The target is a DUF86 domain-containing protein from Methanosarcinaceae, or possibly one domain of it: MRSPLLYLSEMIDAVEAIEDFTHGMDKEDFMCDAKTKSAVVRQFEILGEAAKAIPENIKLLVPDLPWSRIAGMRNRLIHAYFIVDYNLVWDTVENELPALKTRLETLQGELNKIDSP

The starting design is a 67-residue minibinder: SSDAEQDAFAVEQLSKYLDPERVARVLAAFRRWRARAKKKYGPAKAATEFFKMVKSIASLLKRINNQ

Structure prediction before any mutation:
């Protein structure tokens, strides 16, 4: 099995990149910054793809994580006709990512026990 | 095998490593996964895959607890 730690690290890295990109911004700053908006959406796509790659046994072991919601992140944020819902993007950054990061780091610590001699 | 037999096997295996509250949450996730698997593959293959998944998770939990 390719290590689930690799995909988990990719998820954590994506969340950290979003945090770095939005550091010091409020919603108005974000909504007016086309470069940051584009970069953040890209990281949500990476986050969702990495979540799809997490093995099902891991997902079932940690059912409190919203795996389907994370994996469907792109479809949730991008409406028909390729219109991005930037209000929802900001809401996700502000209200969902901090708890998600903490929970991913906890899972990473659990899985590191398996890979340690 | 019946859903009841599958659930009993899952509870038995998970209870070796997890407290009852976590067993209940993981079992609920297994039941949701099984419902999807039945739609995708039919009940017989879903049962086979259920047992495989439980064994895979039990093996993972054994390795975690041996650390």
């Amino acid at each position: 099995m390719r290590s689930p730690l690799l995909y988990l690290s990719e998820m954590i890295d994506a969340v950290e990149a979003i945090e770095d990109f939005t550091h010091g911004m409020d919603k108005e700053d974000f909504m007016c910054d086309a470069k940051t908006k584009s970069a953040v959406v890209r990281q949500f796509e990476i986050l969702g793809e990495a979540a799809k790659a997490i093995p099902e046994n891991i997902k079932l072991l940690v059912p409190d994580l919203p795996w389907s919601r994370i994996a469907g992140m792109r479809n949730r944020l991008i409406h028909a006709y390729f219109i991005v819902d930037y209000n929802l993007v900001w809401d996700t950054v502000e209200n969902e990512l901090p708890a998600l990061k903490t929970r991913l780091e906890t899972l990473q610590g659990e899985l590191n026990k398996i890979d340690s001699p | 095998s019946s859903d009841a037999e599958q659930d009993a096997f899952a509870v038995e295996q998970l209870s070796k490593y997890l407290d009852p509250e976590r067993v209940a949450r993981v079992l609920a996730a297994f039941r949701r996964w099984r419902a999807r698997a039945k739609k995708k593959y039919g009940p017989a293959k879903a049962a086979t895959e259920f047992f495989k998944m439980v064994k895979s998770i039990a093996s993972l939990l054994k390795r975690i607890n041996n650390q």

The site on the target includes the hydrophobic residues Ile58, Leu60, Leu61, Pro63 and Ile114, along with the polar Asn57 and the charged Glu56, Asp64, Glu110, Lys113 and Asp115. Both chains begin with a Leu60 and a Leu61, but substitutions always refer to the binder. All structures and outcomes here are predicted rather than measured, and real binding may differ.

What happens with K40R/I57A, in helices 2 and 3, when the starting design has no reliable placement on the target and thus no contacts to go by? The new design ranks far better and becomes the running best. Binder Ala57 rests against target Leu61, while Arg40 makes no lasting contact. A smaller residue at 57 may let the helix approach more closely, though the two substitutions cannot be separated.

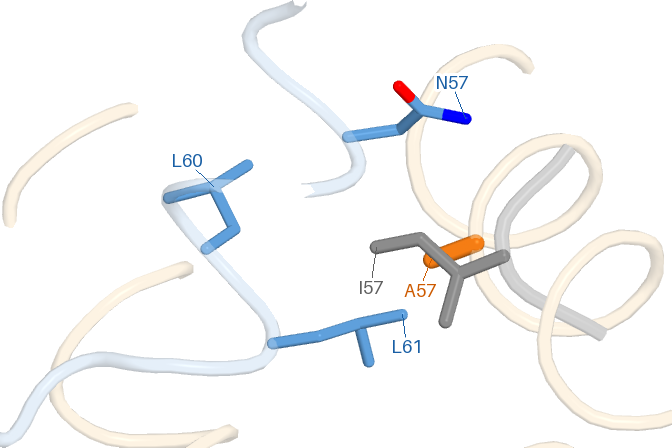
I57A is shown near target Asn57, Leu60 and Leu61, with the old side chain gray, the new one orange and target residues blue. The close-ups each come from a single predicted structure, whose polar contacts are dashed; a bond that most other predictions lack is treated as absent in the text.

Binder Phe30, in helix 2, lies against target Leu60, so what does F30L do? It ranks worse and is dropped. Leucine still reaches target Leu60, but binder Val26 loses target Leu61 and binder Trp33 loses target Leu60. The ring probably helps hold its neighbors in place.

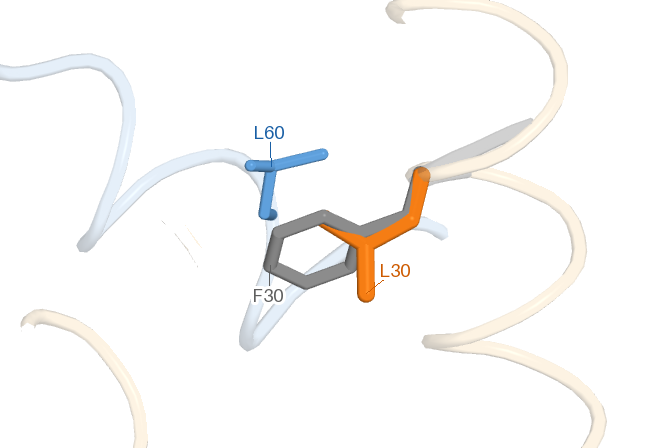
F30L is shown beside target Leu60.

How about R25F/A29Q in the same helix, where Arg25 forms a salt bridge with target Asp64 and Ala29 touches target Leu60? This design is far inferior by the score, and no dependable complex emerges. Glutamine may be too long for the space alanine occupies, but the phenylalanine could also be responsible.

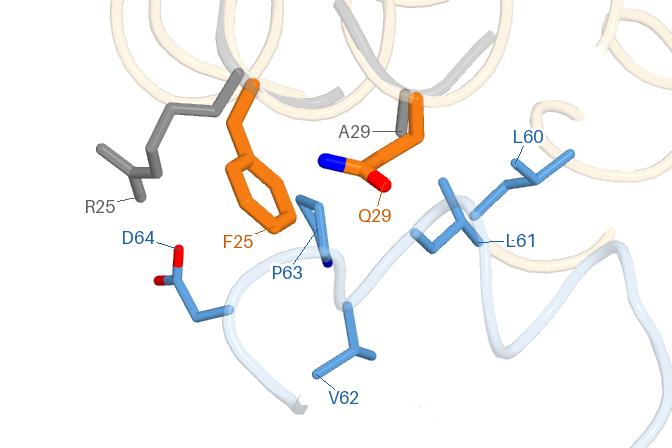
R25F/A29Q is laid onto the earlier pose, beside target residues Leu60 through Asp64.

What follows from A29Y/A57V, which enlarges the alanines facing target Leu60 and Leu61, respectively? The design ranks far worse, so both alanines stay. The binder no longer has a clear position on the target, perhaps because added bulk at one or both spots holds the surfaces apart.

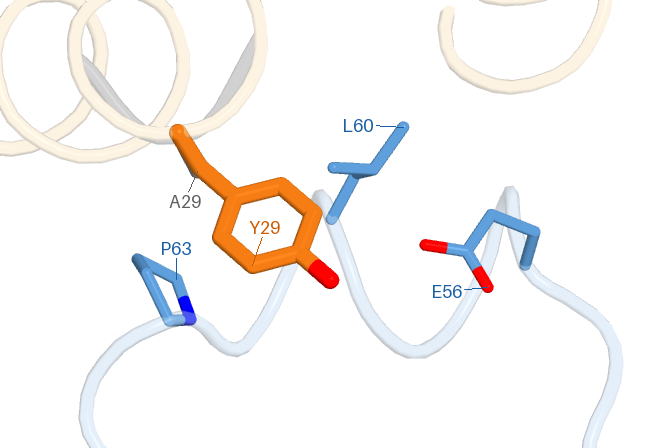
A29Y is laid onto the earlier pose, near target Glu56, Leu60 and Pro63.

Ala37, in binder helix 2, has no consistent contact with the target, so how does A37Q fare? It ranks better and joins the running best. Glutamine has no consistent partner on the target either, so the contacts do not explain the gain.

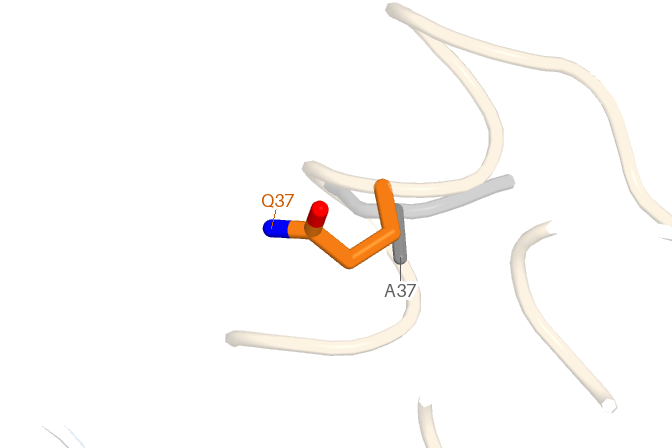
A37Q is shown with no target residue close enough to draw.

What of D19P/A57V, which changes a loop aspartate with no regular target contact and the alanine against target Leu61? The ranking is about level, and neither substitution is kept. Pro19 finds no partner, Val57 touches target Asn57 as well as Leu61, and binder Ala29 gains contact with target Pro63. Valine seems tolerable at 57, which points toward Tyr29 as the trouble in A29Y/A57V.

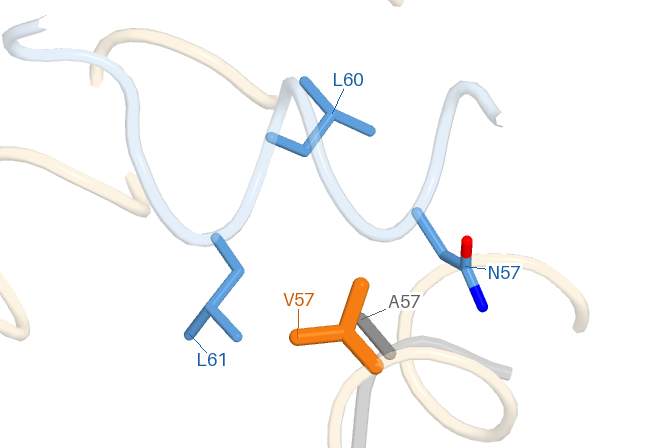
A57V is shown with target Asn57, Leu60 and Leu61.

In the running best, Ala29 only grazes target Leu60 and Pro63, so where does A29S leave the design? It ranks about the same, and alanine stays. Serine sits against target Leu60 and hydrogen-bonds to its backbone. A small residue apparently fits here, but the new bond may only repay the cost of taking polar groups out of water.

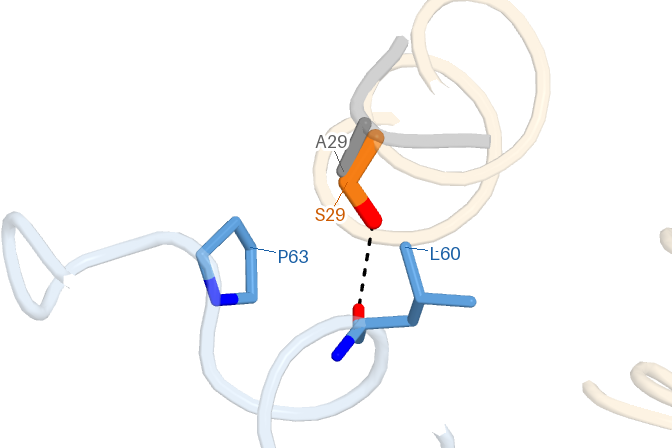
A29S is shown beside target Leu60 and Pro63.

In helix 3, Met53 meets target Glu56, Asn57 and Leu60, while binder Leu60 meets target Ile58 and Leu61. What does M53I/L60I bring? By the score it is far inferior, and it is discarded. The binder's placement becomes uncertain. Isoleucine branches close to the backbone and may fit poorly where methionine or leucine reached outward, though either substitution could be the cause.

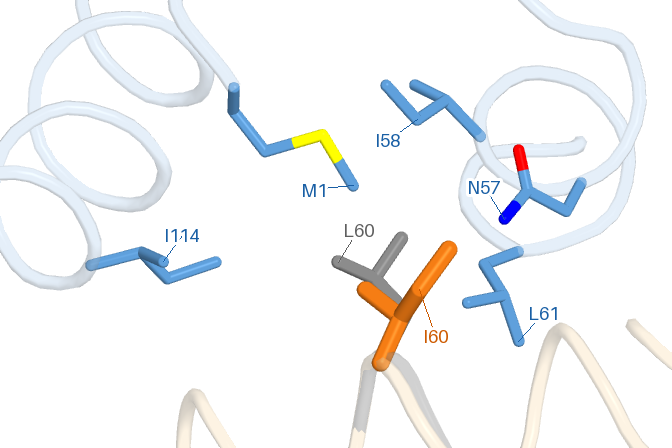
L60I is laid onto the earlier pose, near target Asn57, Ile58, Leu61 and Ile114.

How does the design respond to F30R/L61T, given that Phe30 contacts target Leu60 and binder Leu61, in helix 3, contacts target Leu61? It ranks far worse, with no convincing arrangement of the two chains. Both substitutions put polar groups opposite target leucines, which plausibly disrupts the hydrophobic middle of the interface.

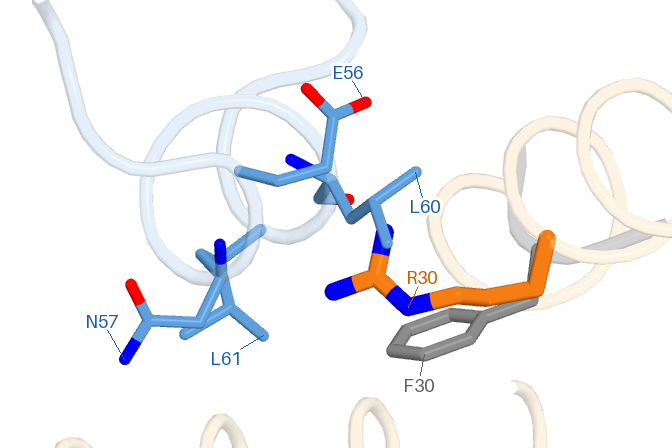
F30R is laid onto the earlier pose, near target Glu56, Asn57, Leu60 and Leu61.

What about R36Q/L60Y, replacing a helix 2 arginine that pairs with target Glu56 and the leucine against target Ile58 and Leu61? The running best remains far superior by the score. Gln36 loses the salt bridge, while Tyr60 keeps target Leu61 but trades Ile58 for Leu111 and Ile114. The missing charge pair, the altered packing or both could account for the drop.

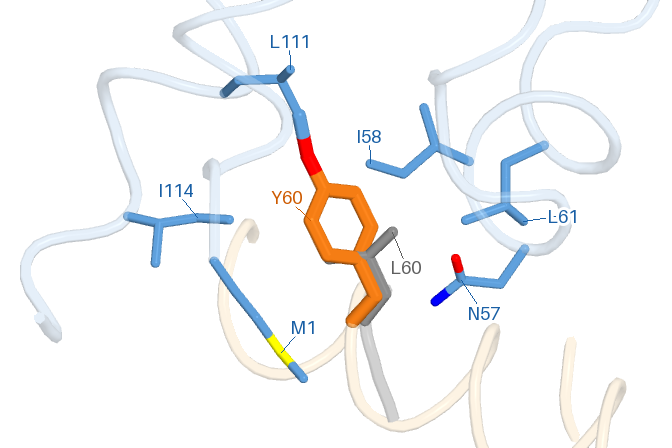
L60Y is shown with target Ile58, Leu61, Leu111 and Ile114.

With Phe30 against target Leu60 and Ile64, late in helix 3, against target Ile114, what comes of F30I/I64F? It ranks worse and is set aside. Ile30 still touches target Leu60, and Phe64 spreads across target Glu110, Leu111 and Ile114. Losing the ring at 30 is a reasonable suspect given F30L, although Phe64 is not tested alone.

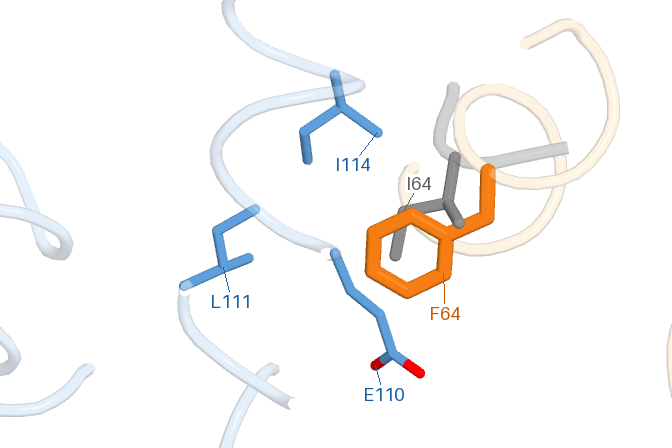
I64F is shown beside target Glu110, Leu111 and Ile114.

What is the effect of R25E/L61A, which reverses the charge paired with target Asp64 and shortens the side chain against target Leu61? The design is superior by the score, and both substitutions enter the running best. Glu25 merely brushes target Pro63, and Ala61 still touches target Leu61. Binder Leu60 gains target Asn57, while binder Ala57 loses target Leu61. Helix 3 may be settling a little differently, but this comparison cannot divide the credit.

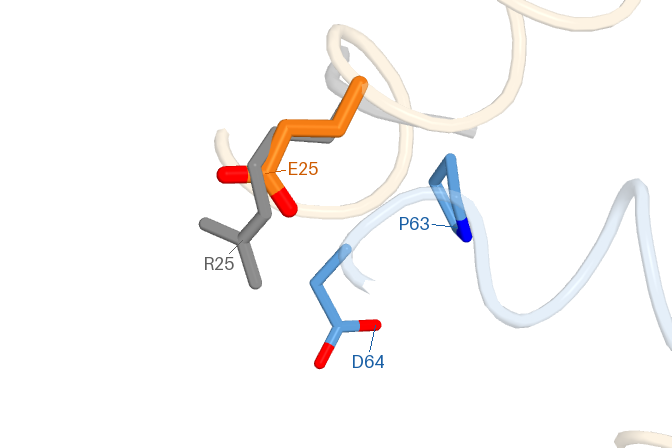
R25E is shown with target Pro63 and Asp64.

Binder Leu60 now lies against target Asn57, Ile58 and Leu61, and Phe30 still meets target Leu60, so how does F30Q/L60F compare? It ranks far worse, and the binder cannot be placed with confidence. Glutamine is probably a poor cover for a target leucine, and the new ring at 60 may add a mismatch in shape.

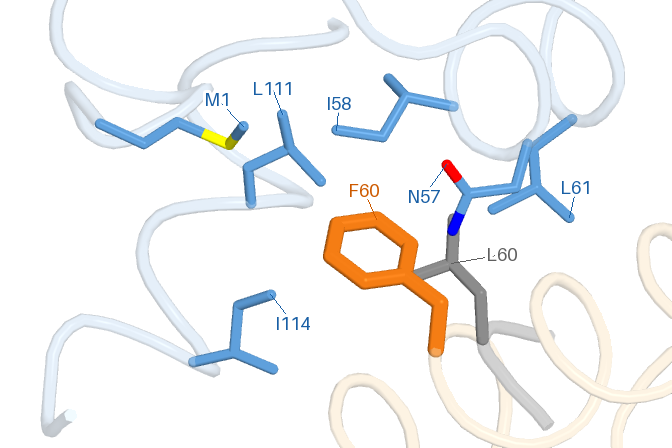
L60F is shown with target Asn57, Ile58, Leu61, Leu111 and Ile114.

What does R22K do, where the helix 2 arginine hydrogen-bonds to the backbone of target Leu61? The result is far inferior by the score, and arginine stays. With lysine, no well-defined complex is predicted. Since the charge is unchanged, the likely difference is arginine's longer reach and its flat group of hydrogen-bond donors.

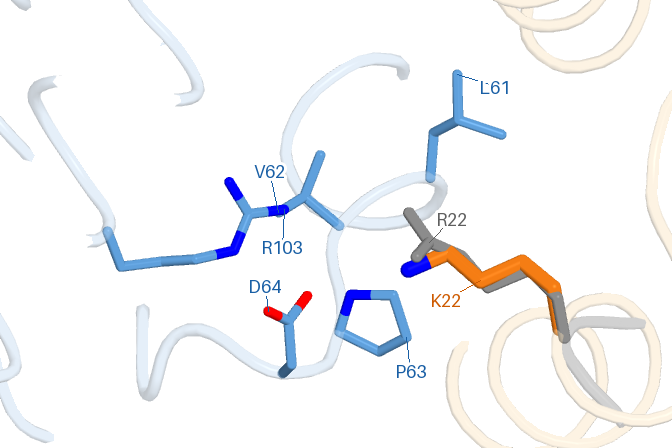
R22K is laid onto the earlier pose, near target Leu61, Val62, Pro63 and Asp64.

And E25M/V26I in helix 2, where Glu25 skims target Pro63 and Val26 nestles against target Leu61 and Pro63? The ranking hardly moves, so the running best stands. Met25 lies along target Pro63 and Asp64, and Ile26 keeps valine's partners. This edge appears to accept more hydrophobic surface without rewarding it.

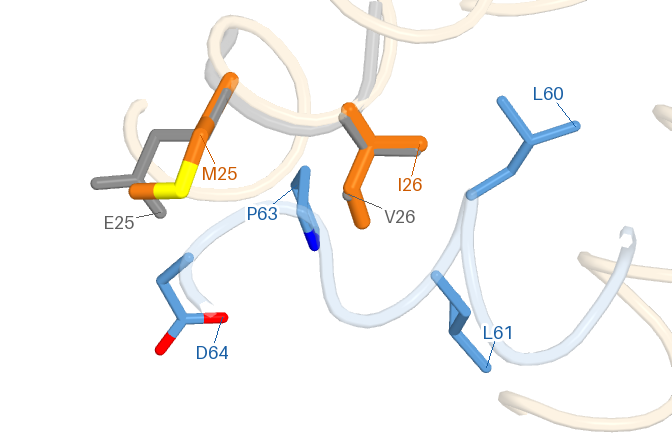
E25M/V26I is shown with target Leu60, Leu61, Pro63 and Asp64.

How does L60R fare in place of the leucine touching target Asn57, Ile58 and Leu61? It ranks far worse and leaves the binder without a settled position. Burying a long, charged side chain against a largely hydrophobic patch is probably costly.

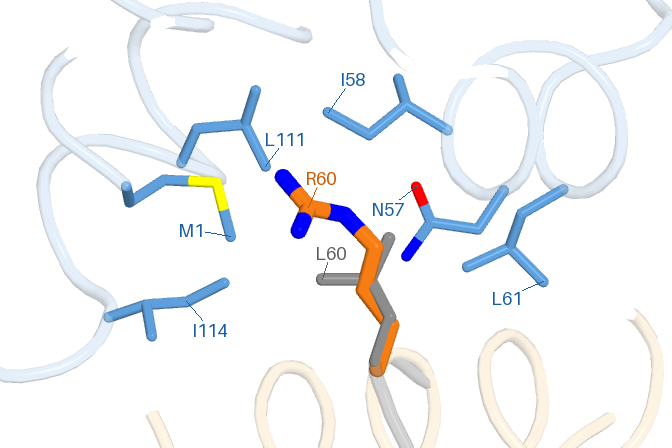
L60R is laid onto the earlier pose, near target Asn57, Ile58, Leu61 and Ile114.

Trp33, in binder helix 2, covers target Glu56 and Leu60, so what happens with W33N? By the score, the design is far inferior, and it has no trustworthy placement. Small, polar asparagine presumably cannot replace the broad surface of the indole ring.

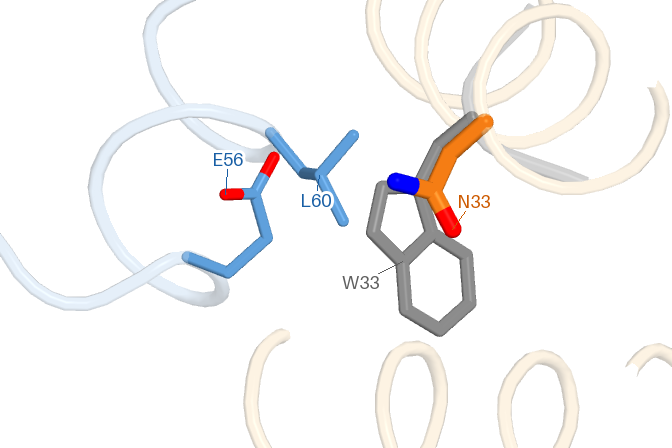
W33N is laid onto the earlier pose, beside target Glu56 and Leu60.

What does L60F do alone, at the position contacting target Asn57, Ile58 and Leu61? It ranks worse, so leucine is retained. Phenylalanine keeps target Ile58 and Leu61, gives up Asn57 and reaches Leu111 and Ile114, while binder Ala57 regains target Leu61. Shape seems to matter more here than breadth of contact. The steeper fall with F30Q/L60F also suggests that Gln30 does harm of its own.

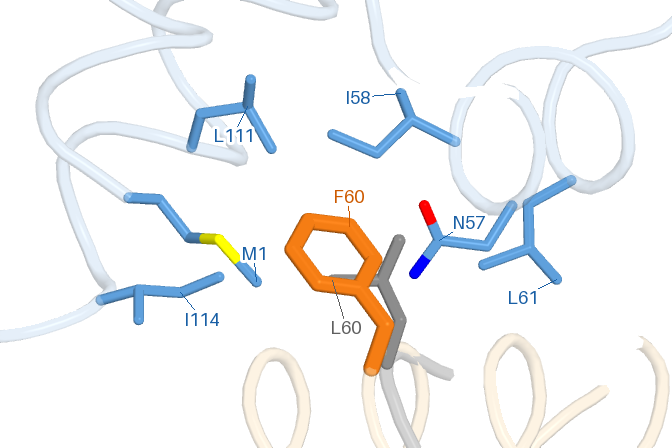
L60F is shown among target Asn57, Ile58, Leu61, Leu111 and Ile114.

Glu25 has only a glancing contact with target Pro63, so what if E25R restores the original residue? The design is inferior by the score, and glutamate stays. Arginine does restore the salt bridge with target Asp64, so the contacts do not explain the loss. With Ala61 in both designs, the comparison isolates a preference for glutamate over arginine.

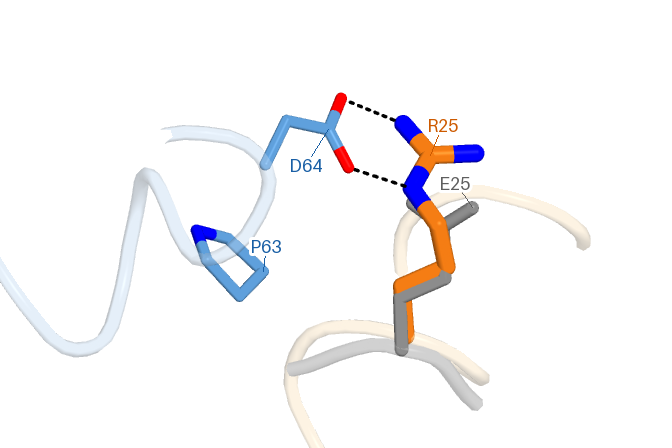
E25R is shown beside target Pro63 and Asp64.

The best design overall carries R25E/A37Q/K40R/I57A/L61A, ranks far better than the start and has a confidently predicted interface. Its sequence is: SSDAEQDAFAVEQLSKYLDPERVAEVLAAFRRWRARQKKRYGPAKAATEFFKMVKSAASLAKRINNQ

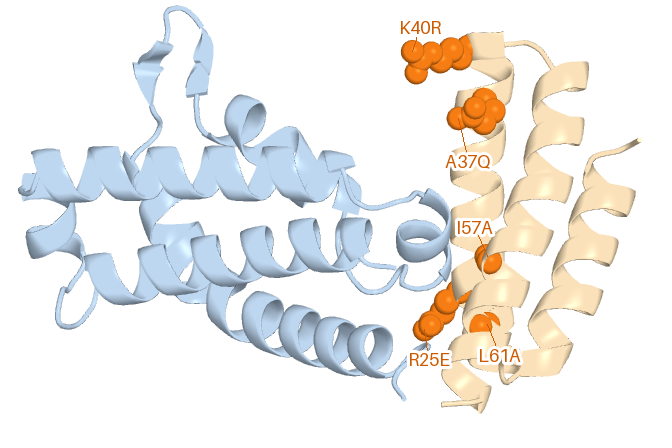
The whole final complex is shown with the target pale blue, the binder pale orange and the side chains that differ from the start as orange spheres.

Against this target, the predictions favor two helices that enclose target Leu60 and Leu61 in hydrophobic side chains. Binder helix 2 supplies Val26 and the aromatic Phe30 and Trp33, while helix 3 supplies Met53, Leu60 and Ala61. The favored design keeps binder positions 29, 57 and 61 small.

Polar contacts surround that core. Binder Arg22 hydrogen-bonds to the backbone of target Leu61, and lysine is no substitute. Binder Arg36 pairs with target Glu56, Ser56 hydrogen-bonds to target Asn57, and Arg63 pairs with target Asp115. Binder Arg63 and Ile64 also rest on target Ile114, and Gln67 on target Lys113. Of these surrounding residues, only Arg22 is tested alone. Glutamine is preferred to alanine at binder position 37, and glutamate to arginine at 25, for reasons the contacts leave open.

The predictions argue against removing the rings at binder positions 30 and 33, replacing the leucine at 60, bringing charge into the hydrophobic core and, probably, adding bulk at 29. They favor preserving the close fit around the target's leucines, and an extra hydrogen bond, salt bridge or larger ring does not by itself improve predicted binding.